Mutating a nanobody against indolepyruvate oxidoreductase subunit beta

The target was indolepyruvate oxidoreductase subunit beta: MKKPKEFNIVAIGTGGQGILTLTFIIAEAALRQGYDVKTSELHGLAQRGGSVSCHIRFGKKIYSPIVRESEANLIIALEPLEALRACYYGSKENGTVILFNTFPIVPLSVSILKESYPSLEKIENVLKEFSLKVIPINATEIAKKELGKGVFANVFMLGYAFGLNLIPIEKKNLEEGIKEVVKEKYLESNLRAFELGVEKAKS

The starting nanobody, numbered sequentially along its chain, was: QVQLQESGGGLVEAGGSLRLSCLGSGLTSSIIEMGWFRQAPGKEREFVASILFLLNVPNYADSVKGRFTISRDNAKNTVYLQMSSLKPEDTAVYYCAGLARFMERVWGQGTQVTVSS

Backbone model:
Amino acid sequence: MKKPKEFNIVAIGTGGQGILTLTFIIAEAALRQGYDVKTSELHGLAQRGGSVSCHIRFGKKIYSPIVRESEANLIIALEPLEALRACYYGSKENGTVILFNTFPIVPLSVSILKESYPSLEKIENVLKEFSLKVIPINATEIAKKELGKGVFANVFMLGYAFGLNLIPIEKKNLEEGIKEVVKEKYLESNLRAFELGVEKAKS
Amino acid sequence: QVQLQESGGGLVEAGGSLRLSCLGSGLTSSIIEMGWFRQAPGKEREFVASILFLLNVPNYADSVKGRFTISRDNAKNTVYLQMSSLKPEDTAVYYCAGLARFMERVWGQGTQVTVSS
Repeated sequence: MKKPKEFNIVAIGTGGQGILTLTFIIAEAALRQGYDVKTSELHGLAQRGGSVSCHIRFGKKIYSPIVRESEANLIIALEPLEALRACYYGSKENGTVILFNTFPIVPLSVSILKESYPSLEKIENVLKEFSLKVIPINATEIAKKELGKGVFANVFMLGYAFGLNLIPIEKKNLEEGIKEVVKEKYLESNLRAFELGVEKAKS
Repeated sequence: QVQLQESGGGLVEAGGSLRLSCLGSGLTSSIIEMGWFRQAPGKEREFVASILFLLNVPNYADSVKGRFTISRDNAKNTVYLQMSSLKPEDTAVYYCAGLARFMERVWGQGTQVTVSS
């Protein structure tokens, strides 16, 4: 895998989906691979259970923690509606891939009427205008079925992105990132979630 | 630069209705979501409702769900909050807020809503 001058990731979801954990894992892995790394955390309008967005930039030299409009290489969305908030960071011409979890989540402190939630088809059609490729996966349902809990969807998505060759970080460094960031009592489950994501990318 | 201007506030009896408007001006193409917050005397500013510009998806605080409706007029660069079944506890200064593509917040100056019993 060639070492890029710059690689830009936007990770987005709702509170409680582990966006910060995912961000710290990627940043640690990128550091171990010898990249310069900068990250930032951004929040939407709602105070609790609302949108959480993290920018992760790594490469030879990184001057700012913020991904510019249209410059994301990879967008990882843990909730389908949240992908719409981040899609502006992508573009077809810059080769952006959007990987998104198709399981919808309504925040505890803010709700959306079920009849107002757009269909996955409508969401995908919008995302296609901002990306070269849109990859849906029901990571939450797979994590619930195979690991017993949907909370592992974030690390599953990371494994899936690696298995699809969407992230220029070696598997070993991603695994070491998980070991460094994740608490010992959850380590085995998160490593299993990562490997499950890698396996599903081969199917 | 984005500027937000609220209008439509006033005095209304309990059970009544009121429509707030928020007009965006300036570099409005950078806004991805607009919404409303409110602040009652002695309380913290709290989220009320928002609308995501892509696909016009509304979100509501539980306290106003079913009574308030947020909508958008793309041609006029305006977001509306239709408030119905108003209660005295809805009395507050209502602030329009915008969220730019870098998650930067923009605020209006506020409009007073007073619900009398």

All structures and effects on binding described here were computed predictions, and none was measured in a laboratory.

The first variant combined I32Y and G35R in the binder's CDR1 with R101N in CDR3. I32 had rested against target R85 and Y88, G35 had grazed target L45, and R101 had touched target Y88 and formed a salt bridge with target E69. The predicted result for binding was a large loss relative to the starting design, which remained the current lead. The variant could not be placed reliably on the target, so no new contacts could be read and no single mutation blamed.

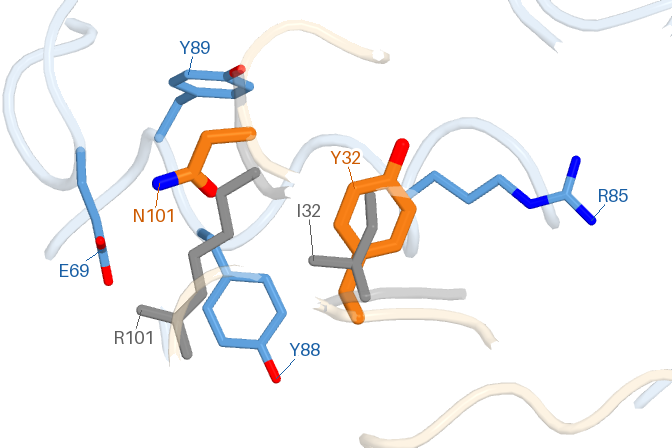
Binder mutations R101N and I32Y are shown with old side chains in gray, new ones in orange, and target E69, R85, Y88 and Y89 in blue. Here and below, any dashes link polar atoms that lie close in one sampled model; the text goes by what most predictions agree on, which may be fewer bonds.

The next variant carried E33L, R101K and F102W. Binder E33 had touched target L45 and paired with target R85, R101 had paired with target E69, and F102 had lain against target I66, R68 and Y89. The computed verdict was greatly reduced binding, and the mutations were dropped. Again no dependable bound structure emerged. Leucine cannot form the salt bridge that E33 made, which was one possible cause, although this variant did not isolate it.

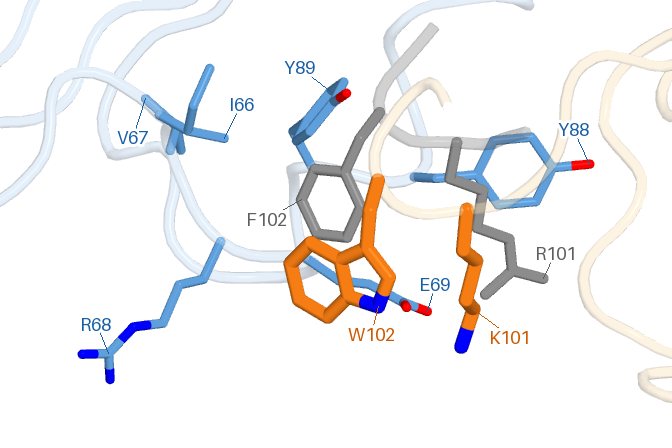
F102W and R101K are shown near target I66, V67, R68, E69, Y88 and Y89, with the variant laid onto the earlier design's pose.

R105N changed a CDR3 arginine that had leaned on target L45 and hydrogen bonded to the target backbone at G44 and L45. The sequence containing it was predicted to bind about as tightly as the current lead, and it was not kept. The asparagine only brushed L45, which suggested that the arginine's hydrogen bonds brought little net benefit. Polar contacts often merely replace bonds to water.

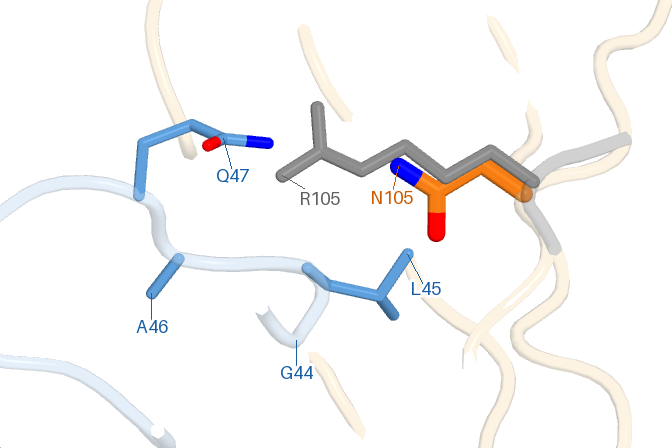
R105N is shown beside target G44, L45, A46 and Q47.

G35R, L99R and F102Y came together. Binder G35 had lightly touched target L45, L99 in CDR3 had packed against that same leucine, and F102 had contacted target I66, R68 and Y89. With these mutations, recognition of the target was expected to deteriorate, and the current lead stayed. R35 reached target L45 and A46 and hydrogen bonded to the L45 backbone, but it also brought a positive charge close to target R85. R99 and Y102 made only glancing contacts, and binder E33 lost its packing against L45. Charge repulsion and poorer packing may both have contributed.

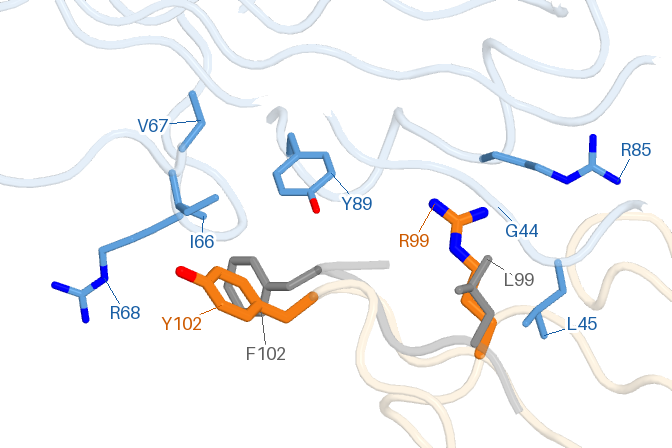
F102Y and L99R are shown with target G44, L45, I66, V67, R68, R85 and Y89.

F102N alone replaced the binder ring lying against target I66, R68 and Y89 with a small polar amide. The result for predicted binding was a gain over the current lead, and this variant took its place. N102 only skimmed target L42 and Y89, so the contacts did not explain the improvement. They did caution against assuming that a residue helps simply because it touches the target.

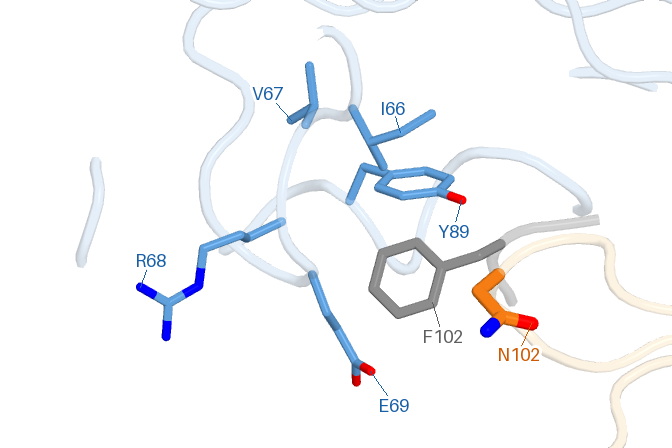
F102N is shown with target I66, V67, R68, E69 and Y89.

On that background came S50V, A97V and R101F. Binder S50 in CDR2 and A97 in CDR3 had each just reached target L45. R101 had paired with target E69, rested on target Y88 and made a backbone hydrogen bond to target Y89. The modelled verdict was essentially unchanged binding, and none was carried forward. Both valines packed against L45, while F101 kept the backbone bond and touched E69 without a salt bridge. Binder S30 also gained a hydrogen bond to E69 and contact with Y88. These additions may have offset the lost charge pair.

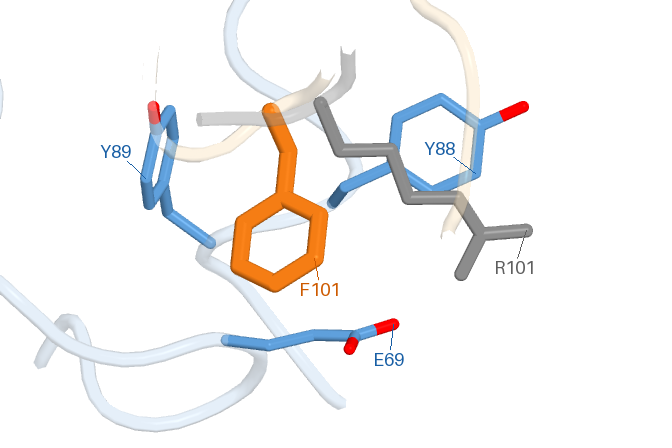
R101F is shown with target E69, Y88 and Y89.

M103F altered a CDR3 methionine that had packed only against target L42. The sequence containing it was predicted to bind more tightly and became the current lead. The phenylalanine kept L42 and also reached target H43, G44, S53 and R85, although binder P58 lost its packing against target S116. The broad, rigid ring probably filled the space beside the target's strands better than the slender, flexible methionine had.

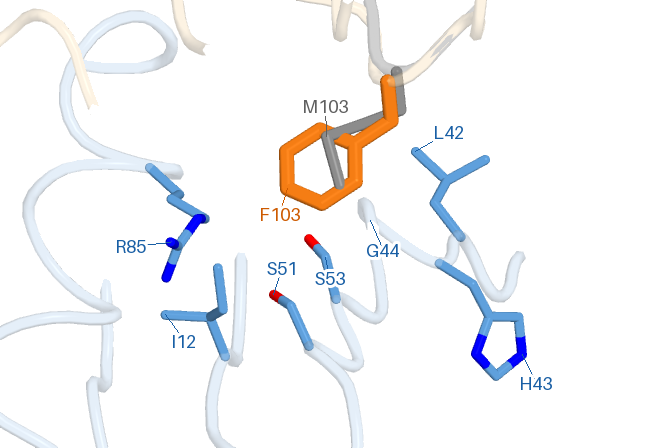
M103F is shown among target I12, L42, H43, G44, S51, S53 and R85.

S30R put an arginine in CDR1 where the serine had made no lasting contact with the target. With this mutation, recognition was expected to continue much as before, and it was not adopted. R30 formed a salt bridge with target E69. That glutamate already had a partner in binder R101, so a second may have added too little to repay the cost of ordering a long side chain.

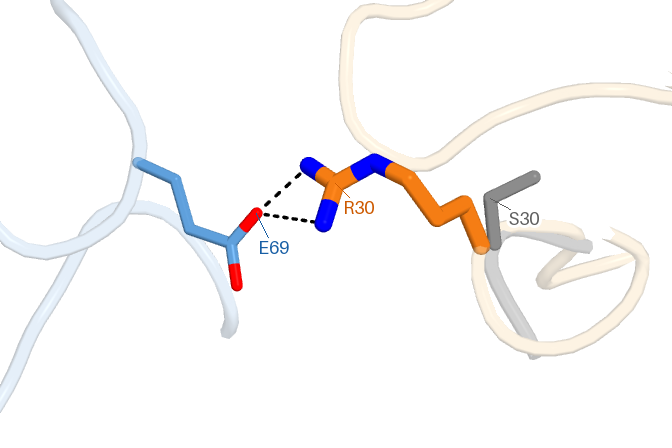
S30R is shown with target E69.

L55Y changed a CDR2 leucine nestled among target L84, P118, K122, I123 and V126. The computed result for binding was a loss relative to the current lead, so the leucine stayed. Tyrosine retained only L84 and P118. Its neighbors suffered too, as binder L52, L54 and P58's neighbor V57 lost their packing against target L84, Y88 and P118, respectively. This largely hydrophobic patch between helices seemed to fit leucine closely, and the larger ring probably displaced the loop.

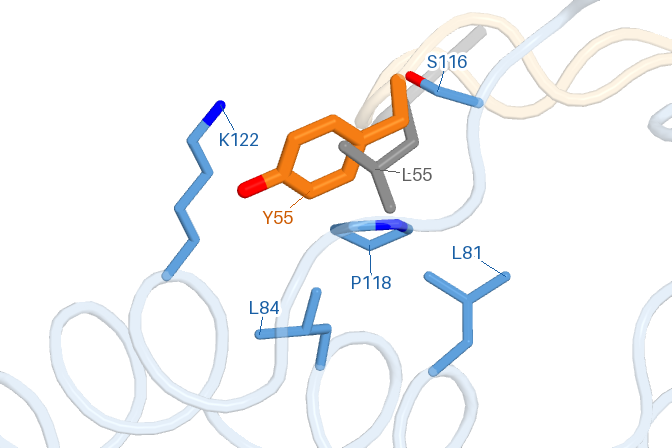
L55Y is shown with target L81, L84, S116, P118 and K122, with the old binder laid onto the new pose.

F103G removed the binder ring that had contacted target L42, H43, G44, S53 and R85. The predicted verdict was reduced binding, and F103 was retained. Glycine made no stable contact with the target, and the return of binder P58 to target S116 evidently did not compensate. Together with the methionine comparison, this suggested that filling the space at position 103 mattered, though glycine may also have loosened the loop.

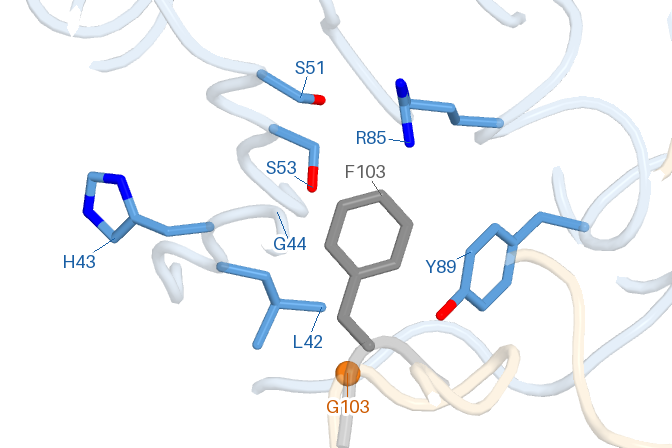
F103G is shown with target L42, H43, G44, S51, S53, R85 and Y89.

E33Q neutralized the CDR1 glutamate that had touched target L45 and formed a salt bridge with target R85. The sequence containing it was predicted to bind more loosely and was set aside. Glutamine still touched L45 and hydrogen bonded to R85. Elsewhere, binder F47 lost contact with target A46 and binder N59 gained contact with target P107. Because glutamine and glutamate are nearly the same size, the comparison pointed to the negative charge as the useful feature.

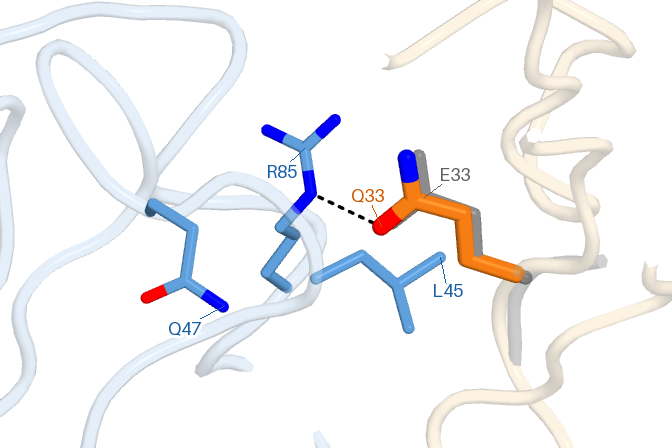
E33Q is shown with target L45, Q47 and R85.

V57P and P58T in CDR2 were combined with R105I in CDR3. V57 had rested on target L81 and P118, P58 had grazed target E115, and R105 had touched target L45 while hydrogen bonding to the backbone of target G44. With these mutations, recognition was expected to improve, and the variant became the current lead. P57 kept the valine's partners, T58 brushed target V110, and I105 packed against L45 without the hydrogen bond. Binder N59 gained target P107, while binder L52 lost target L81. A reshaped CDR2 or a more hydrophobic neighbor for L45 could have helped, but their effects could not be separated.

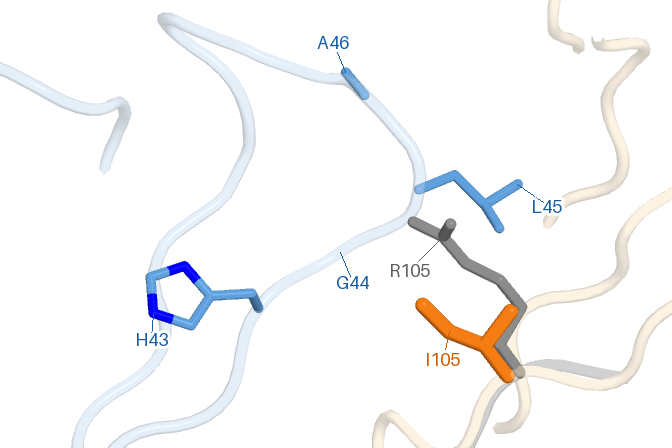
R105I is shown with target H43, G44, L45 and A46.

R101M replaced the binder arginine that had paired with target E69, lain on target Y88 and made a backbone hydrogen bond to target Y89. The result for modelled binding was a loss against the current lead, and the arginine stayed. Methionine preserved the backbone bond and touched E69 and Y88, but could not form the salt bridge. Binder N59 also lost target P107, and binder Y60 lost target S109 and L113. The charge therefore seemed useful, and its removal in the earlier R101F variant may have been masked by the contacts gained there.

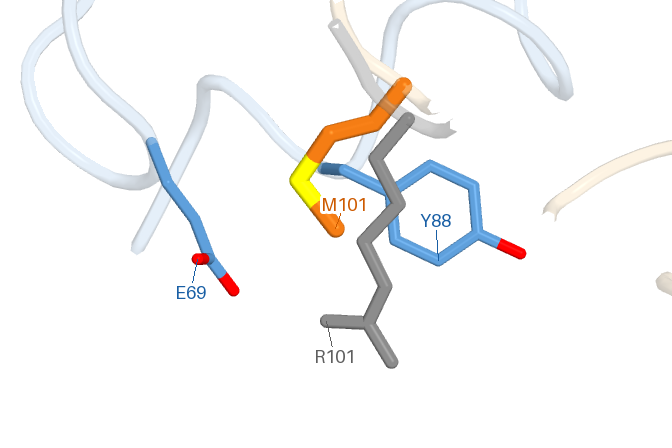
R101M is shown with target E69 and Y88.

Another variant joined E33D, P57E and R101I. Binder E33 and R101 had formed salt bridges with target R85 and E69, respectively, and P57 had sat against target L81 and P118. The computed verdict was sharply reduced binding, and the current lead was unchanged. No trustworthy arrangement of the complex was found, leaving the cause uncertain. The variant had shortened one salt bridge partner, removed another and put a charge beside a hydrophobic patch, any of which might have hurt.

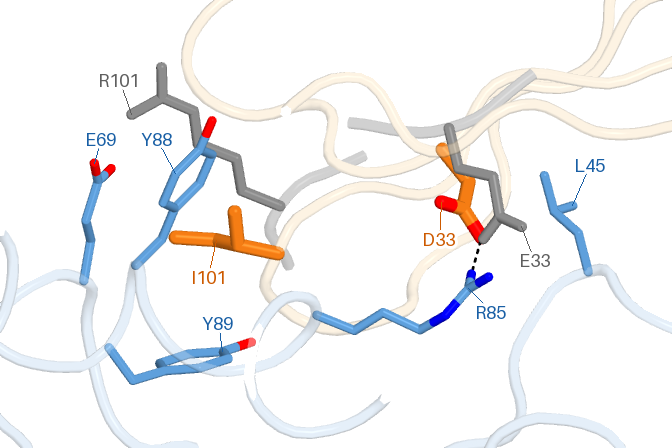
R101I and E33D are shown with target L45, E69, R85, Y88 and Y89.

T58W enlarged a CDR2 residue that had only brushed target V110. The sequence containing it was predicted to bind with about the same tightness and was not kept. Tryptophan lay against target I112, L113 and S116 and made a backbone hydrogen bond to S116. Meanwhile, binder N59, Y60 and K65 lost their contacts with target P107, S109 and L108, respectively. The mutation apparently traded one set of contacts for another of similar worth.

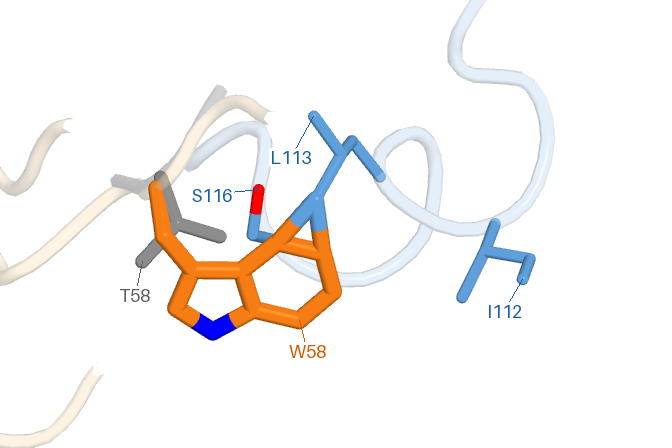
T58W is shown with target I112, L113 and S116.

R101K, this time alone, changed the binder arginine that had engaged target E69, Y88 and Y89. With this mutation, recognition was expected to continue essentially unaltered, and the current lead stayed. Lysine reproduced the salt bridge, the packing and the backbone hydrogen bond. Either positive side chain thus seemed adequate, which implied that R101K was unlikely by itself to have caused the large predicted loss when it accompanied E33L and F102W.

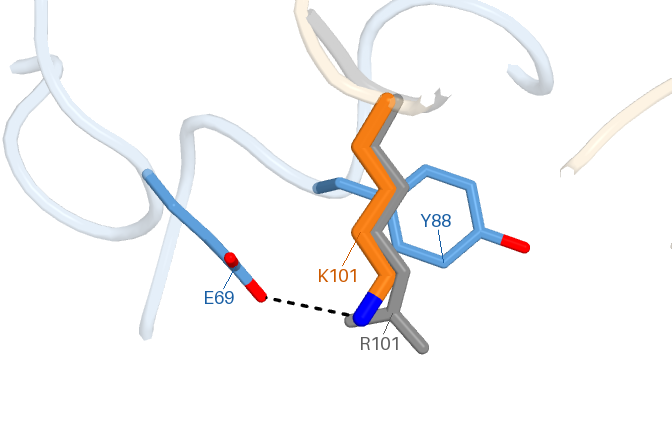
R101K is shown with target E69 and Y88.

The best design overall carried V57P, P58T, F102N, M103F and R105I. It was predicted to bind far better than the starting nanobody, and its interface was modelled with confidence. Its sequence was: QVQLQESGGGLVEAGGSLRLSCLGSGLTSSIIEMGWFRQAPGKEREFVASILFLLNPTNYADSVKGRFTISRDNAKNTVYLQMSSLKPEDTAVYYCAGLARNFEIVWGQGTQVTVSS

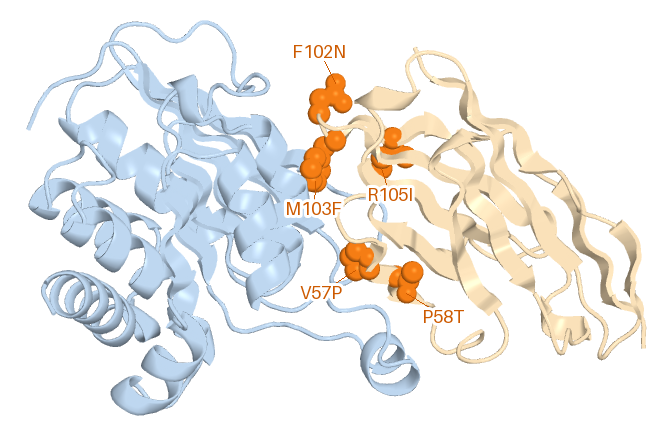
The whole final complex is shown with the target in pale blue, the binder in pale orange and the side chains that differ from the start as orange spheres.

The predictions favored a binder that combined well-fitted hydrophobic side chains with complementary charges. The clearest preferences were for glutamate at binder position 33 facing target R85, arginine or lysine at 101 facing target E69, phenylalanine at 103 beside target L42, H43 and S53, and leucine at 55 among target L84, I123 and V126. Binder I32, L52, L54 and P57 extended the packing over the target's helices, while binder F37, L99 and I105 surrounded target L45, although their individual contributions were not isolated. Asparagine was preferred to phenylalanine at binder position 102 for no evident structural reason, and P57, T58 and I105 were favored as a group.

The predictions argued against neutralizing binder position 33, removing the charge at 101 without compensating contacts, putting tyrosine at 55 or stripping the side chain from 103. Less certainly, they disfavored new positive charge near target R85. Extra contacts from arginine at binder position 30 or tryptophan at 58 brought no predicted advantage.